Client: What is the starting design, and how does it sit? These are the sequences.

The target, a VWA containing CoxE family protein from Nitrospirota, or one domain of it: MAPIVPDQTDLESQLGTLLRSGRTAGFSSERFDQCLRLIAQIPSPASQKAWFDLFYEQWTEFARTSDCLQGPLKESFESRLARLRAQIDQQQGRE

The starting nanobody, numbered sequentially along its chain: QVQLVESGGGLVQPGRSLRLSCAASGYSLSYESVAWYRQAPGKQRELVASISRKGKTVYADSVKGRFTISRDNGKNTVYLQMNSLKPEDTAVYYCNVIMKGYWGQGTQVTVSS

Structure prediction before any mutation:
């Protein structure tokens, strides 16, 4: 059988690695940005929403327990999350 | 070792129901997002449903209103209730721990007259 086209599998594998690192080491600005960029590229709307929800729940756990995530950095993360959520919701609205 | 075992598949007539189970051993599902995927012959594997750690669910449009994903963390098991089955639901169904990429071996569902 021909192999499955790897680009969505590659995206999901990279996301898994980044989220596992975030669970143990937290979310740097770079790791957060990488996760958002990869989620935005997922072509299946259901898969994109599932990965966004996983990322969002993990990030909110990190934000709740991190003493060093404060002020403008936290607001920046929240703004970027809200923008991606709006894009995902708009995509679902068009269907 | 980590194992995910799907069960509950079978051959059923259109309009009937099946309940799939995904039981994990060697690994706790309590803090994980778990998904059901399916793959029919000649088609790409597709996400059917997922459930997050906090119980938030996602469904493919083709199964909304007919399928329900749920979890029982005490039994370390995730379920897929499949109602109003159609021939196009025929596939091998796999459970998957999304972030870790752990996959089961699959359970066959065949919907045919």
């Amino acid at each position: 059988m021909a192999p499955i086209v790897p680009d969505q599998t590659d995206l999901e594998s990279q996301l898994g690695t980044l989220l596992r690192s975030g669970r143990t080491a937290g979310f740097s600005s770079e790791r957060f940005d990488q996760c958002l960029r990869l989620i935005a590229q997922i072509p299946s709307p259901a898969s994109q929403k599932a990965w966004f929800d996983l990322f969002y729940e993990q990030w909110t756990e990190f934000a709740r327990t991190s003493d060093c995530l404060q002020g403008p950095l936290k607001e920046s993360f929240e703004s970027r999350l809200a923008r991606l959520r709006a894009q995902i919701d708009q995509q679902q609205g068009r269907e | 070792q980590v194992q995910l075992v799907e069960s509950g598949g079978g051959l059923v007539q259109p309009g009937r129901s099946l309940r799939l189970s995904c039981a994990a051993s060697g690994y706790s599902l309590s803090y994980e997002s778990v998904a059901w995927y399916r793959q029919a012959p000649g088609k790409q594997r597709e996400l059917v449903a997922s459930i997050s750690r906090k119980g938030k669910t996602v469904y493919a449009d083709s199964v909304k209103g007919r399928f329900t994903i749920s979890r029982d963390n005490g039994k370390n098991t995730v379920y897929l209730q499949m109602n109003s089955l159609k021939p196009e639901d025929t596939a091998v169904y796999y459970c998957n721990v999304i972030m870790k990429g752990y996959w089961g071996q699959g359970t066959q569902v065949t919907v045919s007259s």

Consultant: All structures and binding changes here come from computer prediction rather than measurement. The nanobody rests against helices. Its CDR1 pairs Glu32 with target Arg23, CDR2 runs along target Ala46 to Glu57, and CDR3 covers target Leu19, Arg20, Trp51 and Leu54.

Client: Is changing the binder's lysine 54 to leucine and methionine 99 to isoleucine an improvement or a regression?

Consultant: A predicted improvement, so this mutant becomes the parent sequence. In CDR2, the new leucine still lies against target Glu57 and adds a backbone hydrogen bond to it. In CDR3, Ile99 keeps methionine's contacts with target Leu19, Arg20 and Arg23 and also reaches target Leu54. Either change could be responsible.

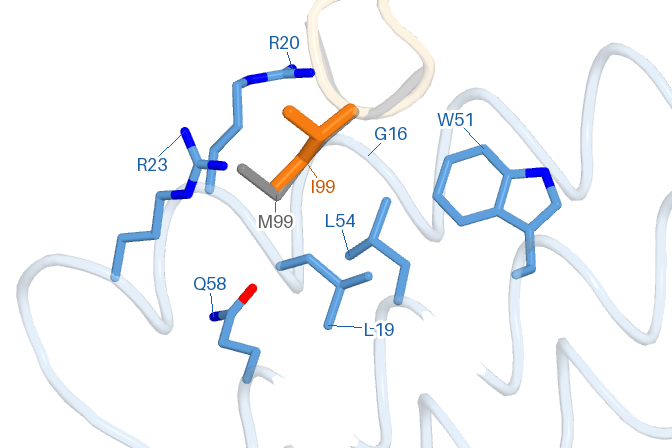
Methionine 99 to isoleucine near target Leu19, Arg20, Arg23 and Leu54, with the old side chain gray, the new orange and the target blue. Here and below, any dashes link polar atoms that lie close in one sampled model; the description keeps to bonds found in a majority of the models.

Client: Verdict on tyrosine 27 to aspartate with leucine 54 to tyrosine?

Consultant: Strongly detrimental, as modelled. Position 27 in CDR1 loses its faint contact with target Arg23, Tyr54 touches target Glu57 without the backbone hydrogen bond, and binder Lys100 leaves target Arg20. The blame cannot be divided.

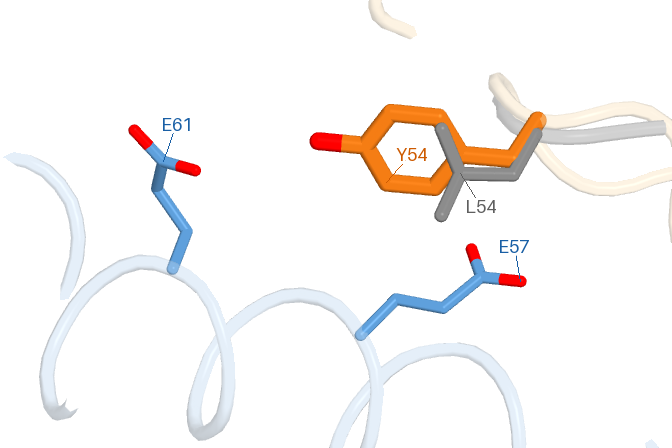
Leucine 54 to tyrosine near target Glu57 and Glu61.

Client: True or false: leucine 54 to lysine with isoleucine 99 to valine favors binding.

Consultant: False; predicted binding falls sharply. Lysine loses the backbone hydrogen bond to target Glu57 and, despite its charge, forms no salt bridge there. The shorter valine no longer reaches target Arg23.

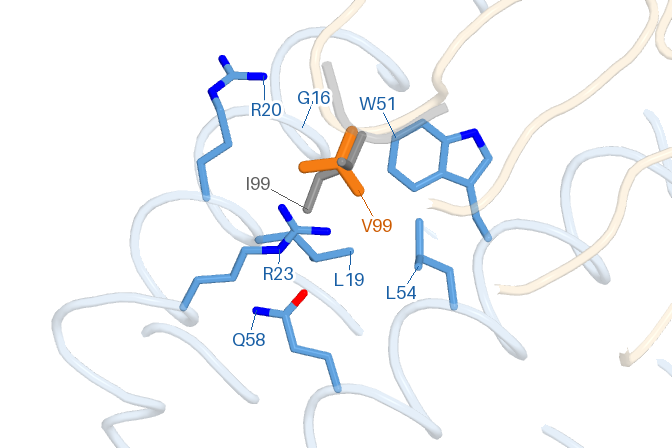
Isoleucine 99 to valine near target Leu19, Arg20, Arg23 and Leu54.

Client: What's the binding verdict on isoleucine 98 to threonine?

Consultant: Unfavorable: much weaker predicted binding, with no reliable placement on the target. This CDR3 isoleucine sits against target Trp51 and Leu54, a hydrophobic patch that probably suits a smaller, polar side chain poorly.

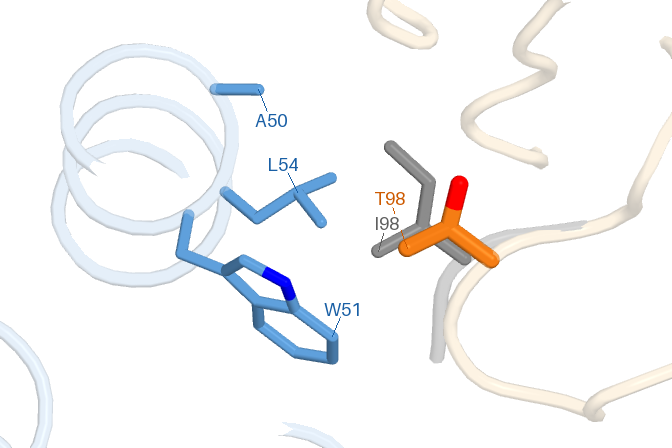
Isoleucine 98 to threonine near target Ala50, Trp51 and Leu54.

Client: Could glutamate 32 to aspartate give a tighter hold?

Consultant: No, the predicted hold stays similar, and the parent sequence stands. Both acids form the salt bridge with target Arg23, so charge seems to matter more than length.

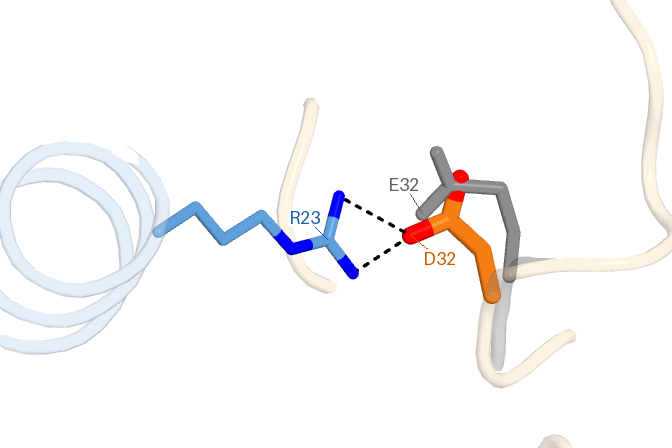
Glutamate 32 to aspartate near target Arg23.

Client: Is the binder worse after tyrosine 27 to leucine and leucine 54 to lysine?

Consultant: Yes, it is expected to bind far worse. Leu27 loses the light touch on target Arg23, and Lys54 loses the backbone bond to target Glu57. Elsewhere, binder Arg53 approaches the like-charged target Arg23, while CDR3 gives up packing on target Arg20 and Leu54.

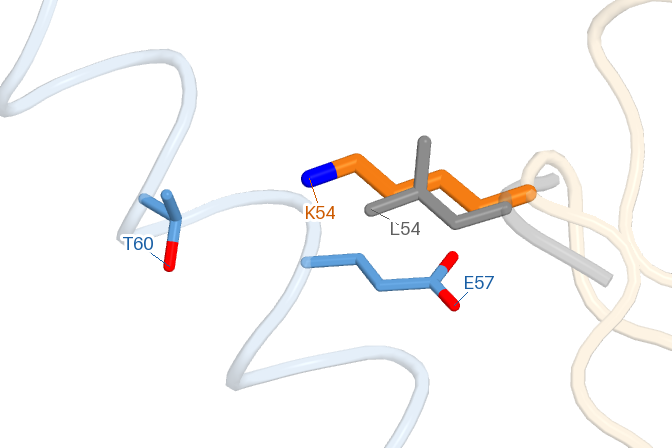
Leucine 54 to lysine near target Glu57 and Thr60.

Client: Serine 33 to aspartate with leucine 54 to tryptophan: improvement or regression?

Consultant: A large predicted regression, with no dependable binding position. Ser33 in CDR1 lies against target Leu54, where a charge may be costly, and tryptophan may be too bulky beside target Glu57. Neither is tested alone.

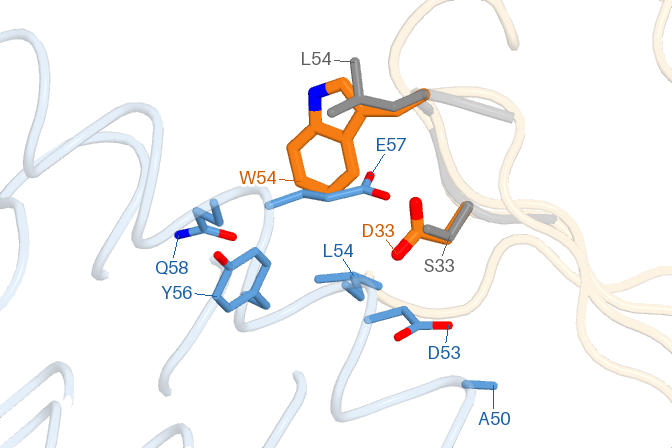
Serine 33 to aspartate and leucine 54 to tryptophan, overlaid on the parent sequence's pose near target Leu54 and Glu57.

Client: Verdict on lysine 56 to threonine with isoleucine 99 to methionine?

Consultant: Highly detrimental in the prediction, and the binder's placement becomes uncertain. The changes remove a CDR2 lysine that rests on target Asp53 and restore the methionine that misses target Leu54 in the starting design. Both may contribute.

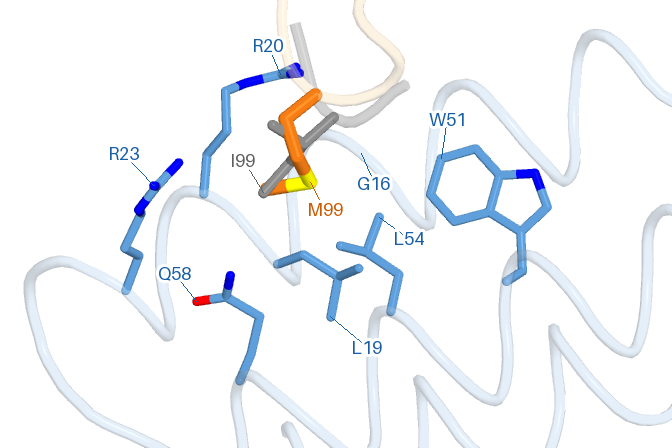
Isoleucine 99 to methionine near target Leu19, Arg20 and Leu54.

Client: True or false: isoleucine 98 to leucine favors binding.

Consultant: True, by prediction, and this mutant is the new parent sequence. Leucine keeps target Trp51 and Leu54 and adds Ala50. It is just as large and similarly hydrophobic, so branching farther from the backbone probably fits the patch better.

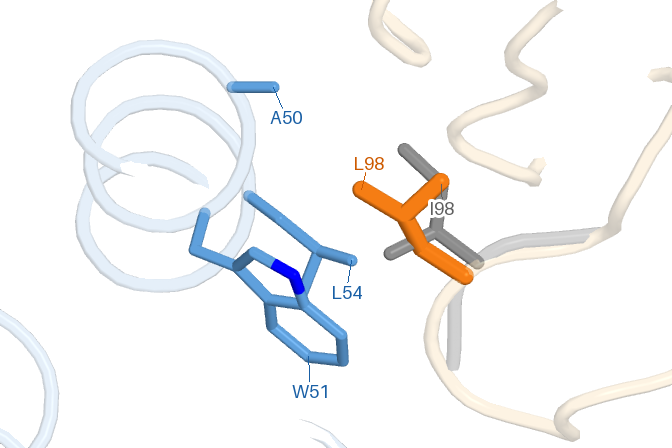
Isoleucine 98 to leucine near target Ala50, Trp51 and Leu54.

Client: What's the binding verdict on lysine 56 to isoleucine?

Consultant: Unfavorable: weaker computed binding. Lysine packs against target Asp53, whereas isoleucine only grazes target Lys49, Asp53 and Glu57. A long, positive side chain seems to suit these acids, even with target Lys49 nearby.

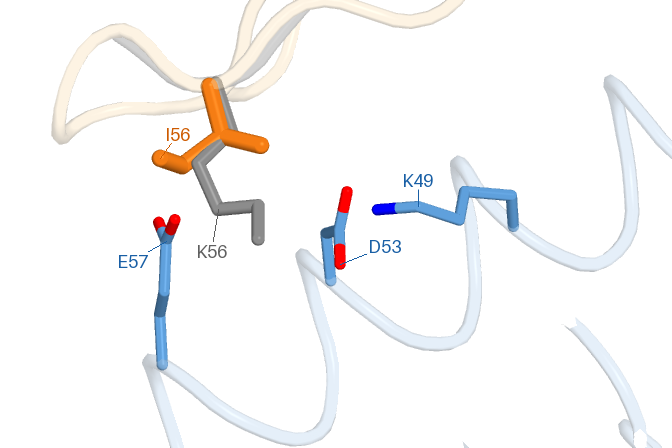
Lysine 56 to isoleucine near target Lys49, Asp53 and Glu57.

Client: Could serine 52 to arginine tighten the hold?

Consultant: No, the modelled hold is much looser. This CDR2 serine hydrogen bonds to target Glu57. Arginine makes a salt bridge instead and also contacts target Asp53 and Leu54, but binder Arg53 and Leu54 lose their backbone bonds to Glu57. Its bulk probably displaces the loop.

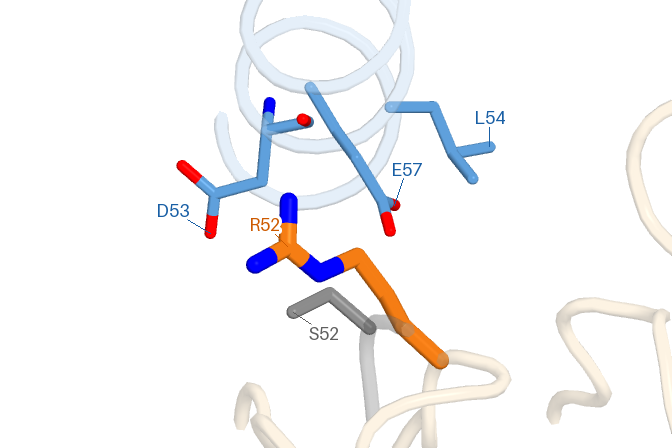
Serine 52 to arginine near target Asp53, Leu54 and Glu57.

Client: Is the binder worse after glutamate 32 to aspartate and serine 52 to threonine?

Consultant: No, it is predicted to bind about the same. Asp32 keeps the bridge to target Arg23. Thr52 retains the hydrogen bond to target Glu57 and packs against it and Asp53, though binder Arg53 loses its backbone bond. The parent sequence stays.

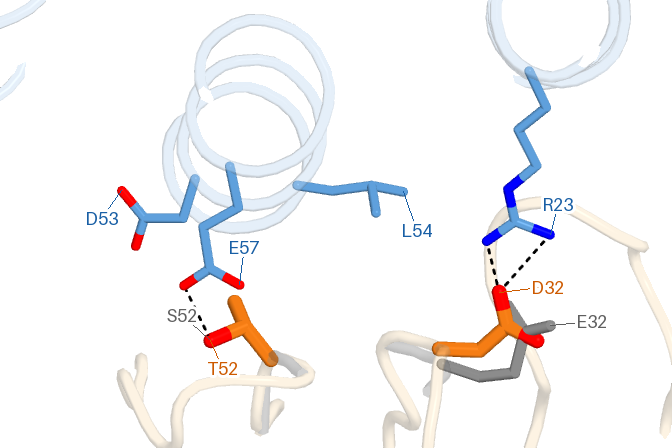
Serine 52 to threonine and glutamate 32 to aspartate near target Arg23, Asp53 and Glu57.

Client: Is valine 58 to threonine an improvement or a regression?

Consultant: Neither; it is predicted to perform on par, and valine stays. In CDR2, valine touches target Ala46, Lys49 and Ala50. The similarly shaped threonine loses Ala50 but hydrogen bonds to Lys49, as does the backbone of binder Thr57, perhaps an even trade.

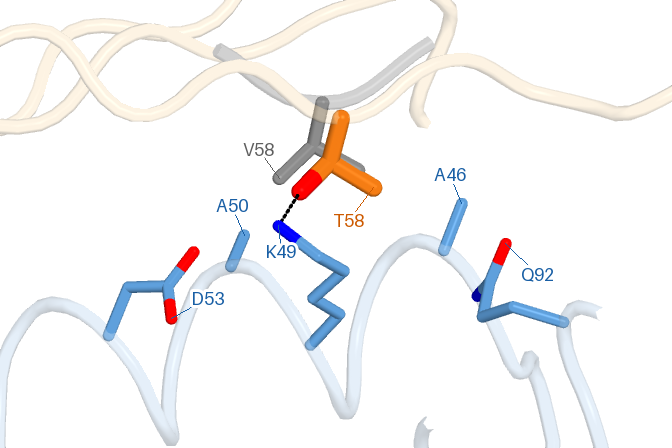
Valine 58 to threonine near target Ala46, Lys49 and Ala50.

Client: Verdict on serine 33 to threonine?

Consultant: Neutral, as computed, so serine remains. Both rest against target Leu54, and the extra methyl group apparently fits without adding much.

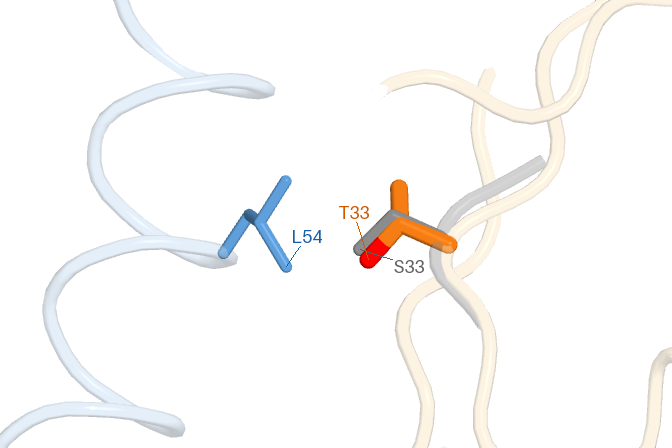
Serine 33 to threonine near target Leu54.

Client: True or false: glutamate 32 to aspartate with lysine 56 to threonine favors binding.

Consultant: False; it is predicted to disfavor binding. Asp32 still pairs with target Arg23, but Thr56 only brushes target Asp53 and Glu57. Since the aspartate is neutral in effect elsewhere, losing lysine is the likely cause.

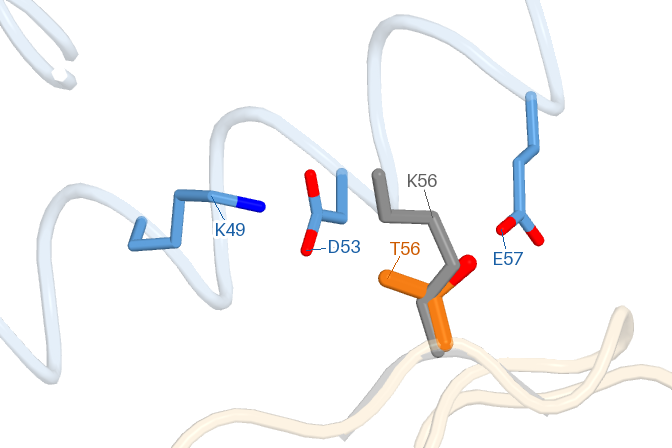
Lysine 56 to threonine near target Lys49, Asp53 and Glu57.

Client: What's the binding verdict on leucine 98 to phenylalanine?

Consultant: Unfavorable: weaker predicted binding. The ring meets the same target Ala50, Trp51 and Leu54, and binder Lys56 even gains a salt bridge with target Asp53. The contacts don't explain the loss, though the ring may fit less snugly.

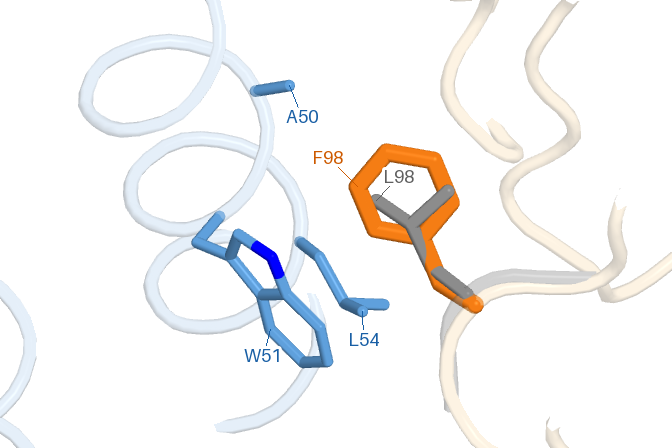
Leucine 98 to phenylalanine near target Ala50, Trp51 and Leu54.

Client: Could glutamate 32 to tryptophan with valine 58 to isoleucine give a tighter hold?

Consultant: No, a far looser one is expected, and no trustworthy arrangement emerges. Tryptophan cannot form the salt bridge with target Arg23, and isoleucine may crowd target Ala46, Lys49 and Ala50. Their effects are not separated.

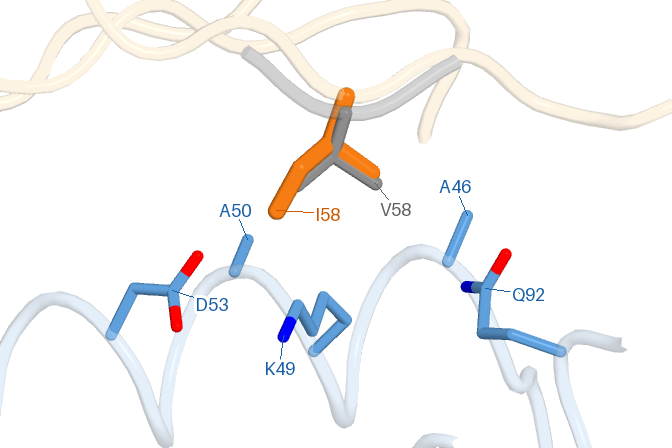
Valine 58 to isoleucine near target Ala46, Lys49 and Ala50.

Client: Is the binder worse after serine 33 to lysine and leucine 54 to threonine?

Consultant: Yes, far worse in the prediction. Lys33 keeps target Leu54 and adds Ala50, but Thr54 scarcely reaches target Glu57. Binder Ser52, Arg53 and Thr54 all lack the parent sequence's hydrogen bonds to Glu57, and a new salt bridge from Arg53 apparently cannot compensate.

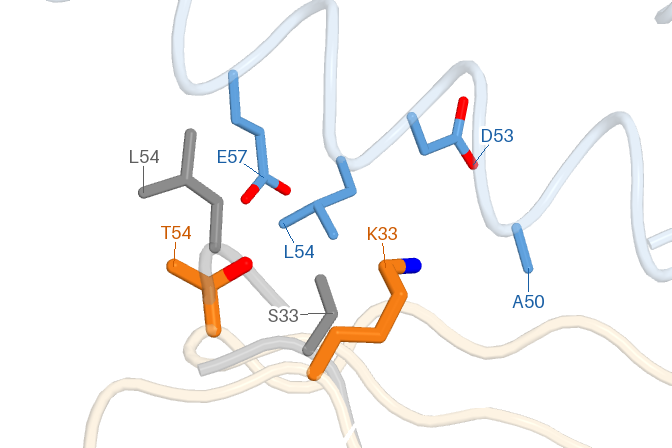
Serine 33 to lysine and leucine 54 to threonine near target Ala50, Leu54 and Glu57.

Client: Which design is best overall?

Consultant: The one carrying lysine 54 to leucine, isoleucine 98 to leucine and methionine 99 to isoleucine. It is predicted to bind far better than the start, with a confidently modelled interface.

Its sequence: QVQLVESGGGLVQPGRSLRLSCAASGYSLSYESVAWYRQAPGKQRELVASISRLGKTVYADSVKGRFTISRDNGKNTVYLQMNSLKPEDTAVYYCNVLIKGYWGQGTQVTVSS

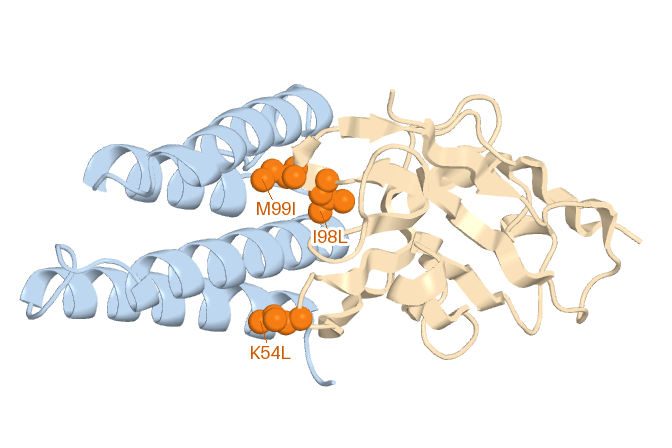
The final complex, with the target pale blue, the binder pale orange and the changed side chains as orange spheres.

Client: What does this target want from a binder?

Consultant: The predictions favor aliphatic side chains in CDR3: Leu98 on target Ala50, Trp51 and Leu54, and Ile99 spanning target Leu19, Arg20, Arg23 and Leu54. They favor either acid at binder position 32, facing target Arg23, and lysine at 56, beside target Asp53. Target Glu57 is best met by serine or threonine at 52 and backbone hydrogen bonds from CDR2, with leucine at 54, although positions 54 and 99 are never changed alone. Small residues suffice elsewhere: serine or threonine at 33, valine or threonine at 58.

They argue against threonine or phenylalanine at 98, shorter uncharged residues at 56, arginine at 52 and, more tentatively, charge at 33. A new salt bridge does not appear to repay disturbing the CDR2 backbone's grip on target Glu57.